Substitutions in a nanobody against a bacterial DUF1499 domain-containing protein

The starting design is a 122-residue nanobody that sits against a helix and adjoining strands of its target, a bacterial DUF1499 domain-containing protein. All structures and binding outcomes here are computed, with nothing measured in a laboratory.

Target: MFNFSGTRPTNLGVKDGKLTACPGTPNCVNSQSSNNQFKIDPLPAVAISTLRKVIESMERTTIIEATDNYLYAEFKTPLMGYVDDVEFYLDPNENVLHVRSASRLGKSDLGLNRKRVEQIRAKLK

Starting nanobody: EVKLVESGGGLVQPGGSLRLSCAASGFTFSQVSMAWYRQTPGKQRDLVADIFISGNTFYGDSVKGRFTISRDNTKNTVYLQMNSLKPEDTAVYYCTAPGSYFTGGGGGGRSWGQGTQVTVSS

Backbone model:
Amino acid sequence: MFNFSGTRPTNLGVKDGKLTACPGTPNCVNSQSSNNQFKIDPLPAVAISTLRKVIESMERTTIIEATDNYLYAEFKTPLMGYVDDVEFYLDPNENVLHVRSASRLGKSDLGLNRKRVEQIRAKLK
Amino acid sequence: EVKLVESGGGLVQPGGSLRLSCAASGFTFSQVSMAWYRQTPGKQRDLVADIFISGNTFYGDSVKGRFTISRDNTKNTVYLQMNSLKPEDTAVYYCTAPGSYFTGGGGGGRSWGQGTQVTVSS
């Protein structure tokens, strides 16, 4: 059994109203990014308690942190066990739910991080 | 072997208070987030409160402001202080830990205690 879980990052969270910028590799999306390579539309504003229920309904997820305006969850891939670190920030000023979804290891995600965010968007409707 | 044992449940009048305890063993307690869930007959288990490794807490909407989760890492114990109890709080309360802390990253089954009954009735 292979385990590509890596080490949980220590630089995540919200600083000055912003989620961490994407690194240069094409395995990250961030709704606060101005770079089209990483940019994704923010999610609808919902309470973190509502978001939590959606995330817990999805397979292979673990919630690492949750507050009234922030949620961090790990998503694990089925075969190789790669972990994607997914963060949400409920921005009171813009009234949107910002999102960052990034693969912990590797250089490419074959579009998985973007697809995951769109799956979550669909479940929030 | 992961073991979670709840205690402190009982019968209390509306407006009263109870303190639940959960003794944990079989893992490095200080490195695991802990939670309380509750279940009423005919319903799924609902989140009551989380306490994360960071010390941050998260509460279900129906209990926010009335319940307080805490932990004592020296005693491997999680507590739930329940104040201003209402008949709607009547449920079996479960101590729980996420399975992912034991298998590394993403997904997995939660470990559950056997539960303790809380009944709020006049």

Numbering runs sequentially along each chain. In the binder's CDR2, Phe52 lies on target residues Ile63 to Ala66, and Phe58 on Ile48, Ser49, Ala66 and Thr67. Binder Asp50 forms a salt bridge with target Arg52, while binder Ser54 and Asn56 hydrogen-bond to target Glu65. CDR3 reaches target Arg60, Thr62 and Lys76, and the framework adds further contacts.

Each mutant carries substitutions in the binder and is compared with the reference, the best design so far.

1. Q: Does combining proline in place of Asn56, arginine in place of Phe58 and asparagine in place of Ser100 improve binding, or is it a liability? A: It is a large predicted liability. No reliable pose emerges, so the reasons are inferred: proline cannot donate the hydrogen bond to target Glu65, and arginine brings charge to the patch around target Ile48 and Ala66.

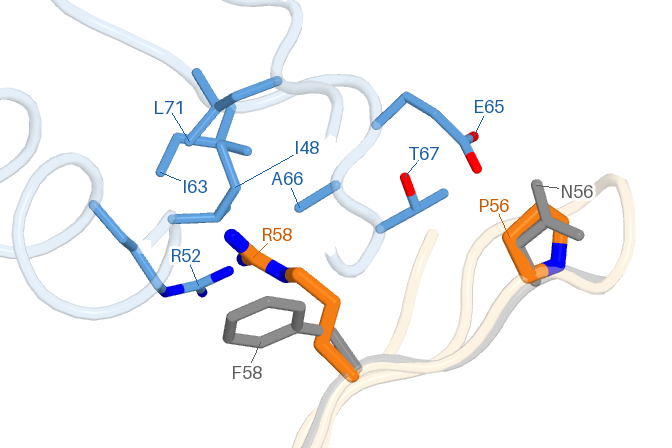
Arginine in place of Phe58 and proline in place of Asn56 are laid onto the reference pose near target Ile48, Glu65 and Ala66, with old side chains gray, new ones orange and target residues blue. These views use one predicted model apiece and draw its polar contacts as dashes; only those that persist from model to model count as bonds in the text.

2. Q: With serine in place of Asp50, threonine in place of Ser100 and glutamate in place of Gly106, does the binder hold on any differently? A: Yes, it is predicted to lose much of its hold. Its placement becomes uncertain. Serine cannot keep the salt bridge to target Arg52, and the new glutamate may repel target Glu74.

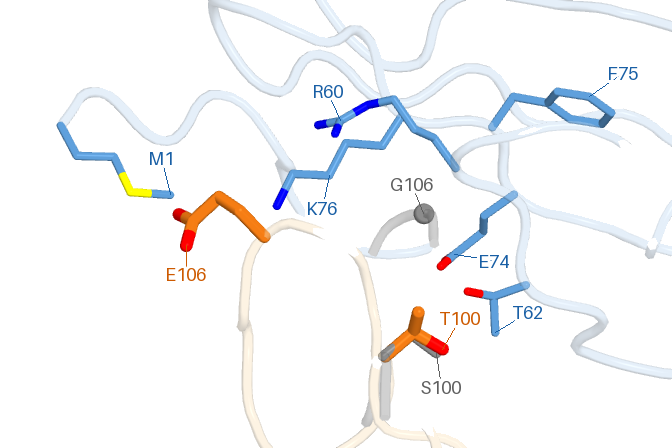
Threonine in place of Ser100 and glutamate in place of Gly106 are overlaid near target Thr62, Glu74 and Lys76.

3. Q: Does proline in place of Tyr101 weaken or strengthen binding? A: Neither; predicted binding is about steady, and the reference stays. The tyrosine only grazes target Ile63 and Ile64, which may explain why its ring is dispensable. In a shifted pose, proline rests against target Lys76 and hydrogen-bonds to it through the backbone.

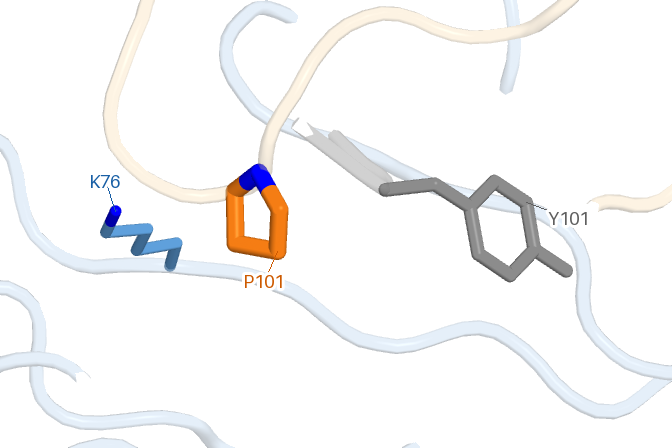
Proline in place of Tyr101 appears beside target Lys76, with the old binder laid onto the new pose.

4. Q: How would binding shift with asparagine in place of Phe52, valine in place of Gly105 and aspartate in place of Gly106? A: It is predicted to weaken sharply. The mutant has no dependable pose. A small polar amide probably cannot replace the ring covering target Ile63 to Ala66, though losing two flexible glycines may also matter.

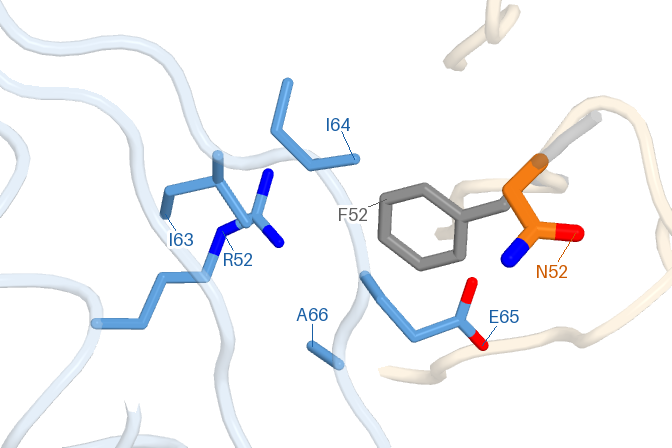
Asparagine in place of Phe52 is overlaid near target Arg52 and Ile63 to Ala66.

5. Q: Do lysine in place of Asn56, serine in place of Phe58 and threonine in place of Gly106 favour binding or disfavour it? A: They disfavour it in the prediction. Lysine might pair with target Glu65, but no trustworthy pose supports that. Serine probably leaves the surface around target Ile48 and Ala66 poorly covered.

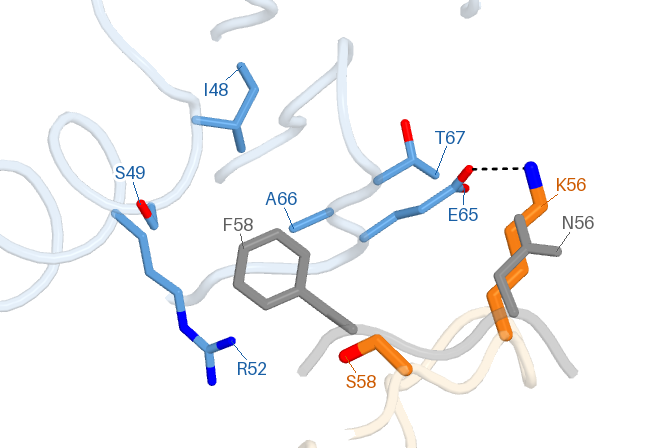
Serine in place of Phe58 and lysine in place of Asn56 appear with target Ile48, Glu65 and Ala66.

6. Q: Does combining lysine in place of Phe52, asparagine in place of Phe58 and tryptophan in place of Gly107 improve binding, or is it a liability? A: It is a severe computed liability. The pose is unresolved. Losing both CDR2 rings probably removes much nonpolar packing, and tryptophan may disturb the backbone hydrogen bonds from binder Gly107 to target Arg60 and Thr62.

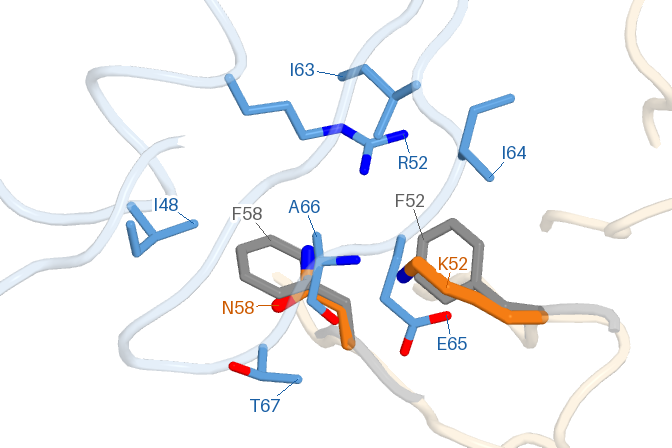
Lysine in place of Phe52 and asparagine in place of Phe58 are overlaid near target Ile48 and Ile63 to Thr67.

7. Q: With lysine in place of Phe52, isoleucine in place of Phe58 and tyrosine in place of Gly107, does the binder hold on any differently? A: Yes, its modelled hold is far weaker. Isoleucine keeps binder position 58 nonpolar, yet no clear pose results. Lysine may suit target Ile63 and Ile64 poorly, but the three effects cannot be separated.

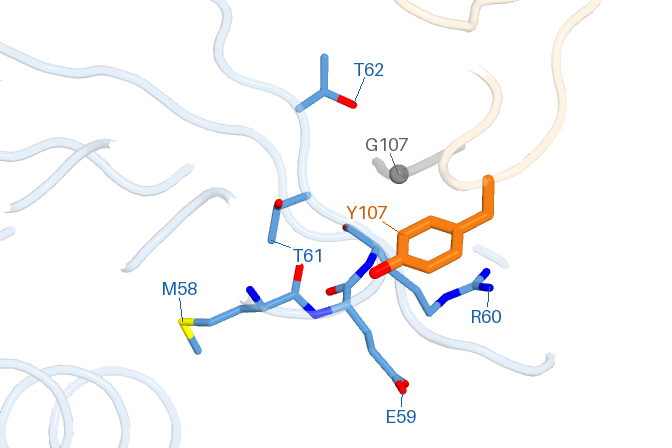
Tyrosine in place of Gly107 is overlaid near target Met58 to Thr62.

8. Q: Does tryptophan in place of Gly105 weaken or strengthen binding? A: It strengthens predicted binding, and this mutant becomes the reference. Glycine only brushes target Thr62, Glu74 and Lys76. Tryptophan lies against target Met1 and Arg60, while its backbone hydrogen-bonds to Lys76. The broad ring plausibly suits both methionine's nonpolar chain and arginine's flat, charged end.

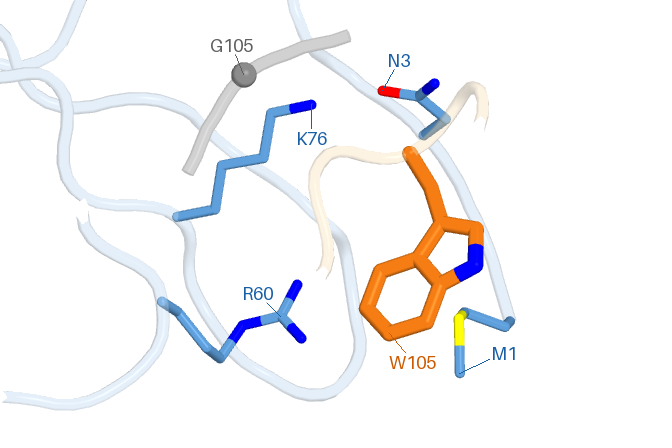
Tryptophan in place of Gly105 appears with target Met1, Asn3, Arg60 and Lys76.

9. Q: How would binding shift with tryptophan in place of Asp50? A: It is expected to weaken greatly. The pose becomes unreliable. This lone substitution trades the charged partner of target Arg52 for a bulky neutral ring, so the lost salt bridge, crowding or both are likely causes.

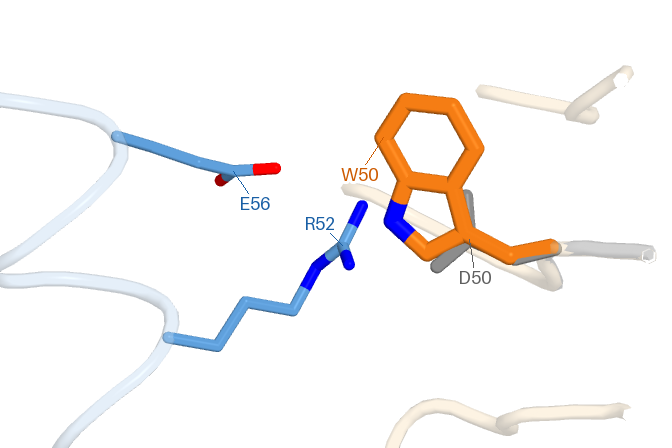
Tryptophan in place of Asp50 is overlaid near target Arg52 and Glu56.

10. Q: Do aspartate in place of Ile53, aspartate in place of Asn56 and valine in place of Thr57 favour binding or disfavour it? A: They are predicted to disfavour it. The binder sits differently. Its position 56 hydrogen-bonds to target Ser49 instead of Glu65, position 53 leaves a faint contact with target Arg8 to sit near target Asp68, and position 57 loses its light touch on target Ala66. The added acids probably suit this acidic stretch poorly.

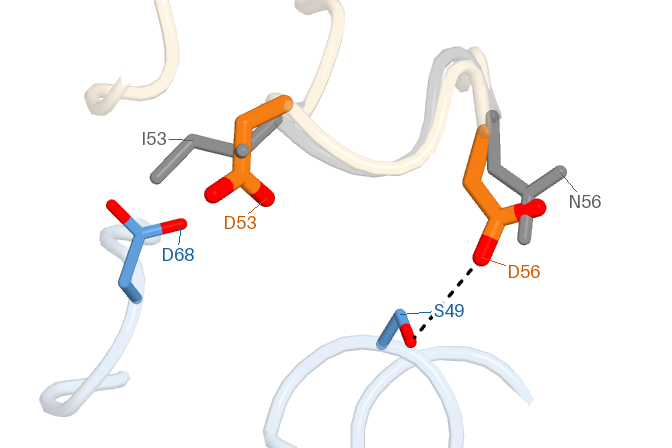
Aspartates in place of Asn56 and Ile53 appear with target Ser49 and Asp68.

11. Q: Does combining aspartate in place of Asn56, aspartate in place of Gly104 and glycine in place of Trp105 improve binding, or is it a liability? A: It is a major predicted liability. No convincing pose forms. The ring that meets target Met1 and Arg60 is gone, and binder Asp56 may repel target Glu65.

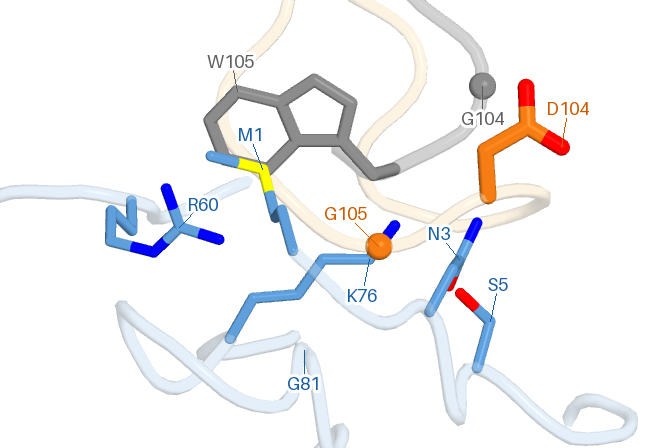
Glycine in place of Trp105 and aspartate in place of Gly104 are overlaid near target Met1, Arg60 and Lys76.

12. Q: With leucine in place of Phe52, glycine in place of Trp105 and arginine in place of Gly106, does the binder hold on any differently? A: Yes, its predicted hold falls steeply. The new contacts are uncertain. Leucine may cover the target strand less well than a flat ring, the tryptophan packing disappears, and arginine could repel target Arg60 and Lys76.

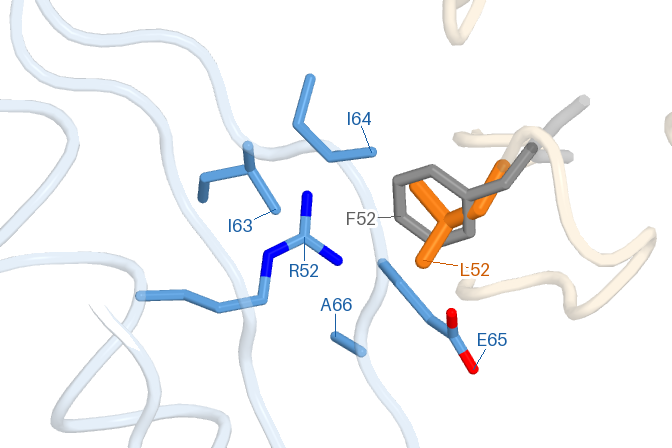
Leucine in place of Phe52 appears with target Arg52 and Ile63 to Ala66.

13. Q: Do threonine in place of Ser33, asparagine in place of Ser100 and proline in place of Gly104 weaken or strengthen binding? A: They weaken modelled binding. Threonine skims target Ile63 instead of Ile64, asparagine keeps the hydrogen bond and packing with target Thr62, and proline rests on target Asn3 where glycine grazed Lys76. These contacts do not explain the loss.

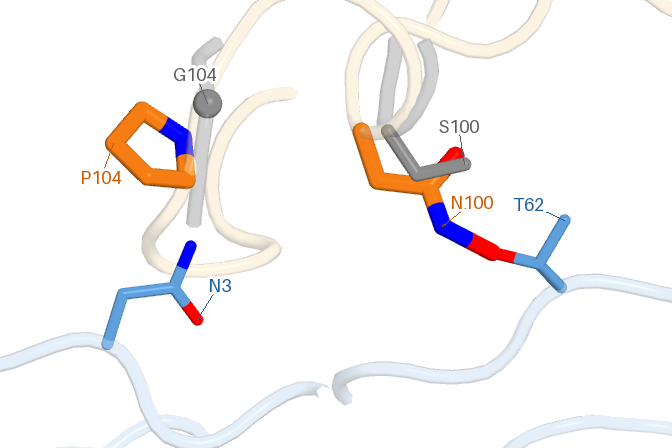
Asparagine in place of Ser100 and proline in place of Gly104 appear with target Asn3 and Thr62.

14. Q: How would binding shift with serine in place of Gly99, glycine in place of Trp105 and histidine in place of Gly107? A: It is predicted to strengthen greatly, and this mutant becomes the reference. In the outgoing reference, Gly107 only brushes target Arg60. Histidine nestles against target Arg60, Thr61, Thr62, Glu74 and Lys76 and hydrogen-bonds to Glu74, while binder Gly108 gains a hydrogen bond between its backbone and that of target Thr61. Binder position 105 gives up its contacts, and position 99 still makes no lasting ones. A compact polar ring suiting this charged patch is the likeliest explanation, though no mutant isolates it.

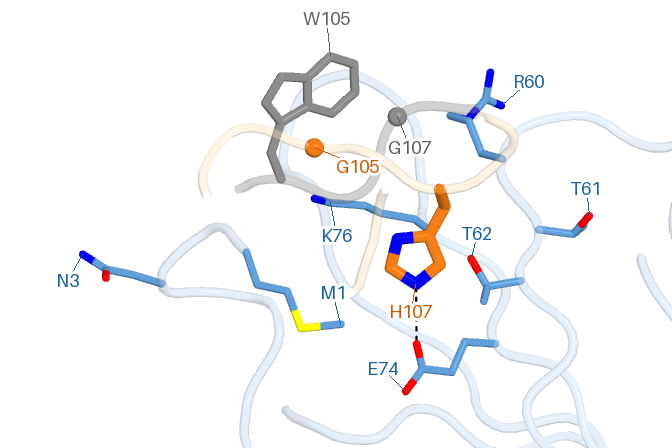
Histidine in place of Gly107 and glycine in place of Trp105 appear with target Met1, Arg60 to Thr62, Glu74 and Lys76.

15. Q: Does valine in place of Phe52 favour binding or disfavour it? A: It strongly disfavours predicted binding. The binder can no longer be placed reliably. Valine is nonpolar but probably too short to span target Ile63 to Ala66 as the ring does.

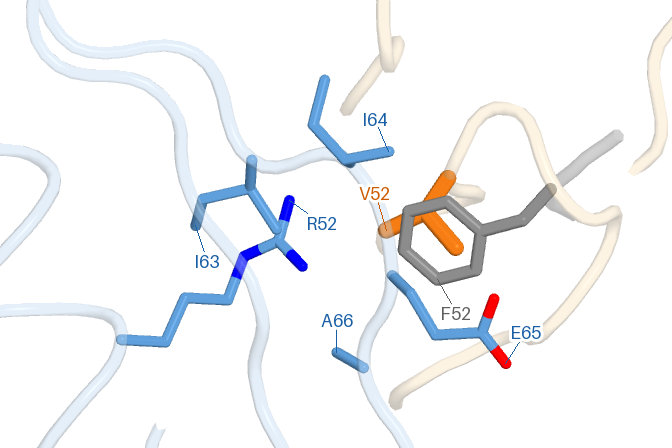
Valine in place of Phe52 appears with target Arg52 and Ile63 to Ala66.

The best design overall is mutant 14, with far better predicted binding than the start and a moderately confident interface. Because position 105 returns to glycine, it differs from the start only by serine in place of Gly99 and histidine in place of Gly107.

Final nanobody: EVKLVESGGGLVQPGGSLRLSCAASGFTFSQVSMAWYRQTPGKQRDLVADIFISGNTFYGDSVKGRFTISRDNTKNTVYLQMNSLKPEDTAVYYCTAPSSYFTGGGHGGRSWGQGTQVTVSS

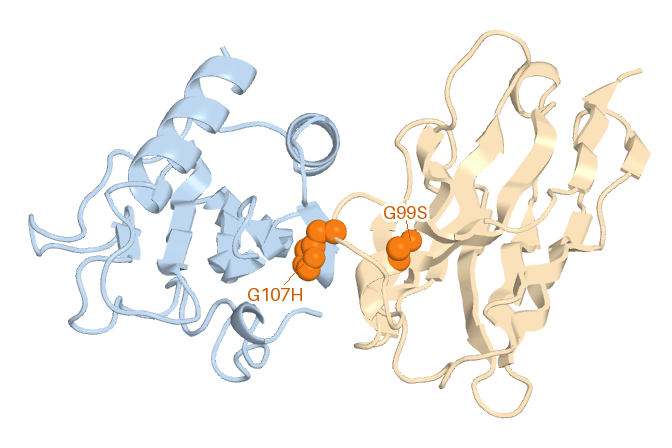
The final complex shows the target in pale blue, the binder in pale orange and the side chains that differ from the start as orange spheres.

Against this target, the predictions favour an aromatic ring at binder position 52 over target Ile63 to Ala66, and a small acid at binder position 50 facing target Arg52. Single substitutions support both. Combined substitutions suggest keeping binder Phe58 against target Ile48 and Ala66, a neutral hydrogen-bond donor at position 56 for target Glu65, and serine at position 100 for target Thr62. In CDR3, the best design sets histidine at position 107 beside target Glu74, flanked by glycines. Tryptophan at position 105 helps the starting loop, but the best design does without it. Binder Tyr37, Leu47, Ser54, Asp61 and Lys64 also contact the target and remain untested.

The predictions argue against shrinking the binder's Phe52 or putting a bulky neutral ring in place of its Asp50. Less directly, they discourage polar replacements for either CDR2 ring, acids near target Glu65 and Asp68, and replacing binder Gly106.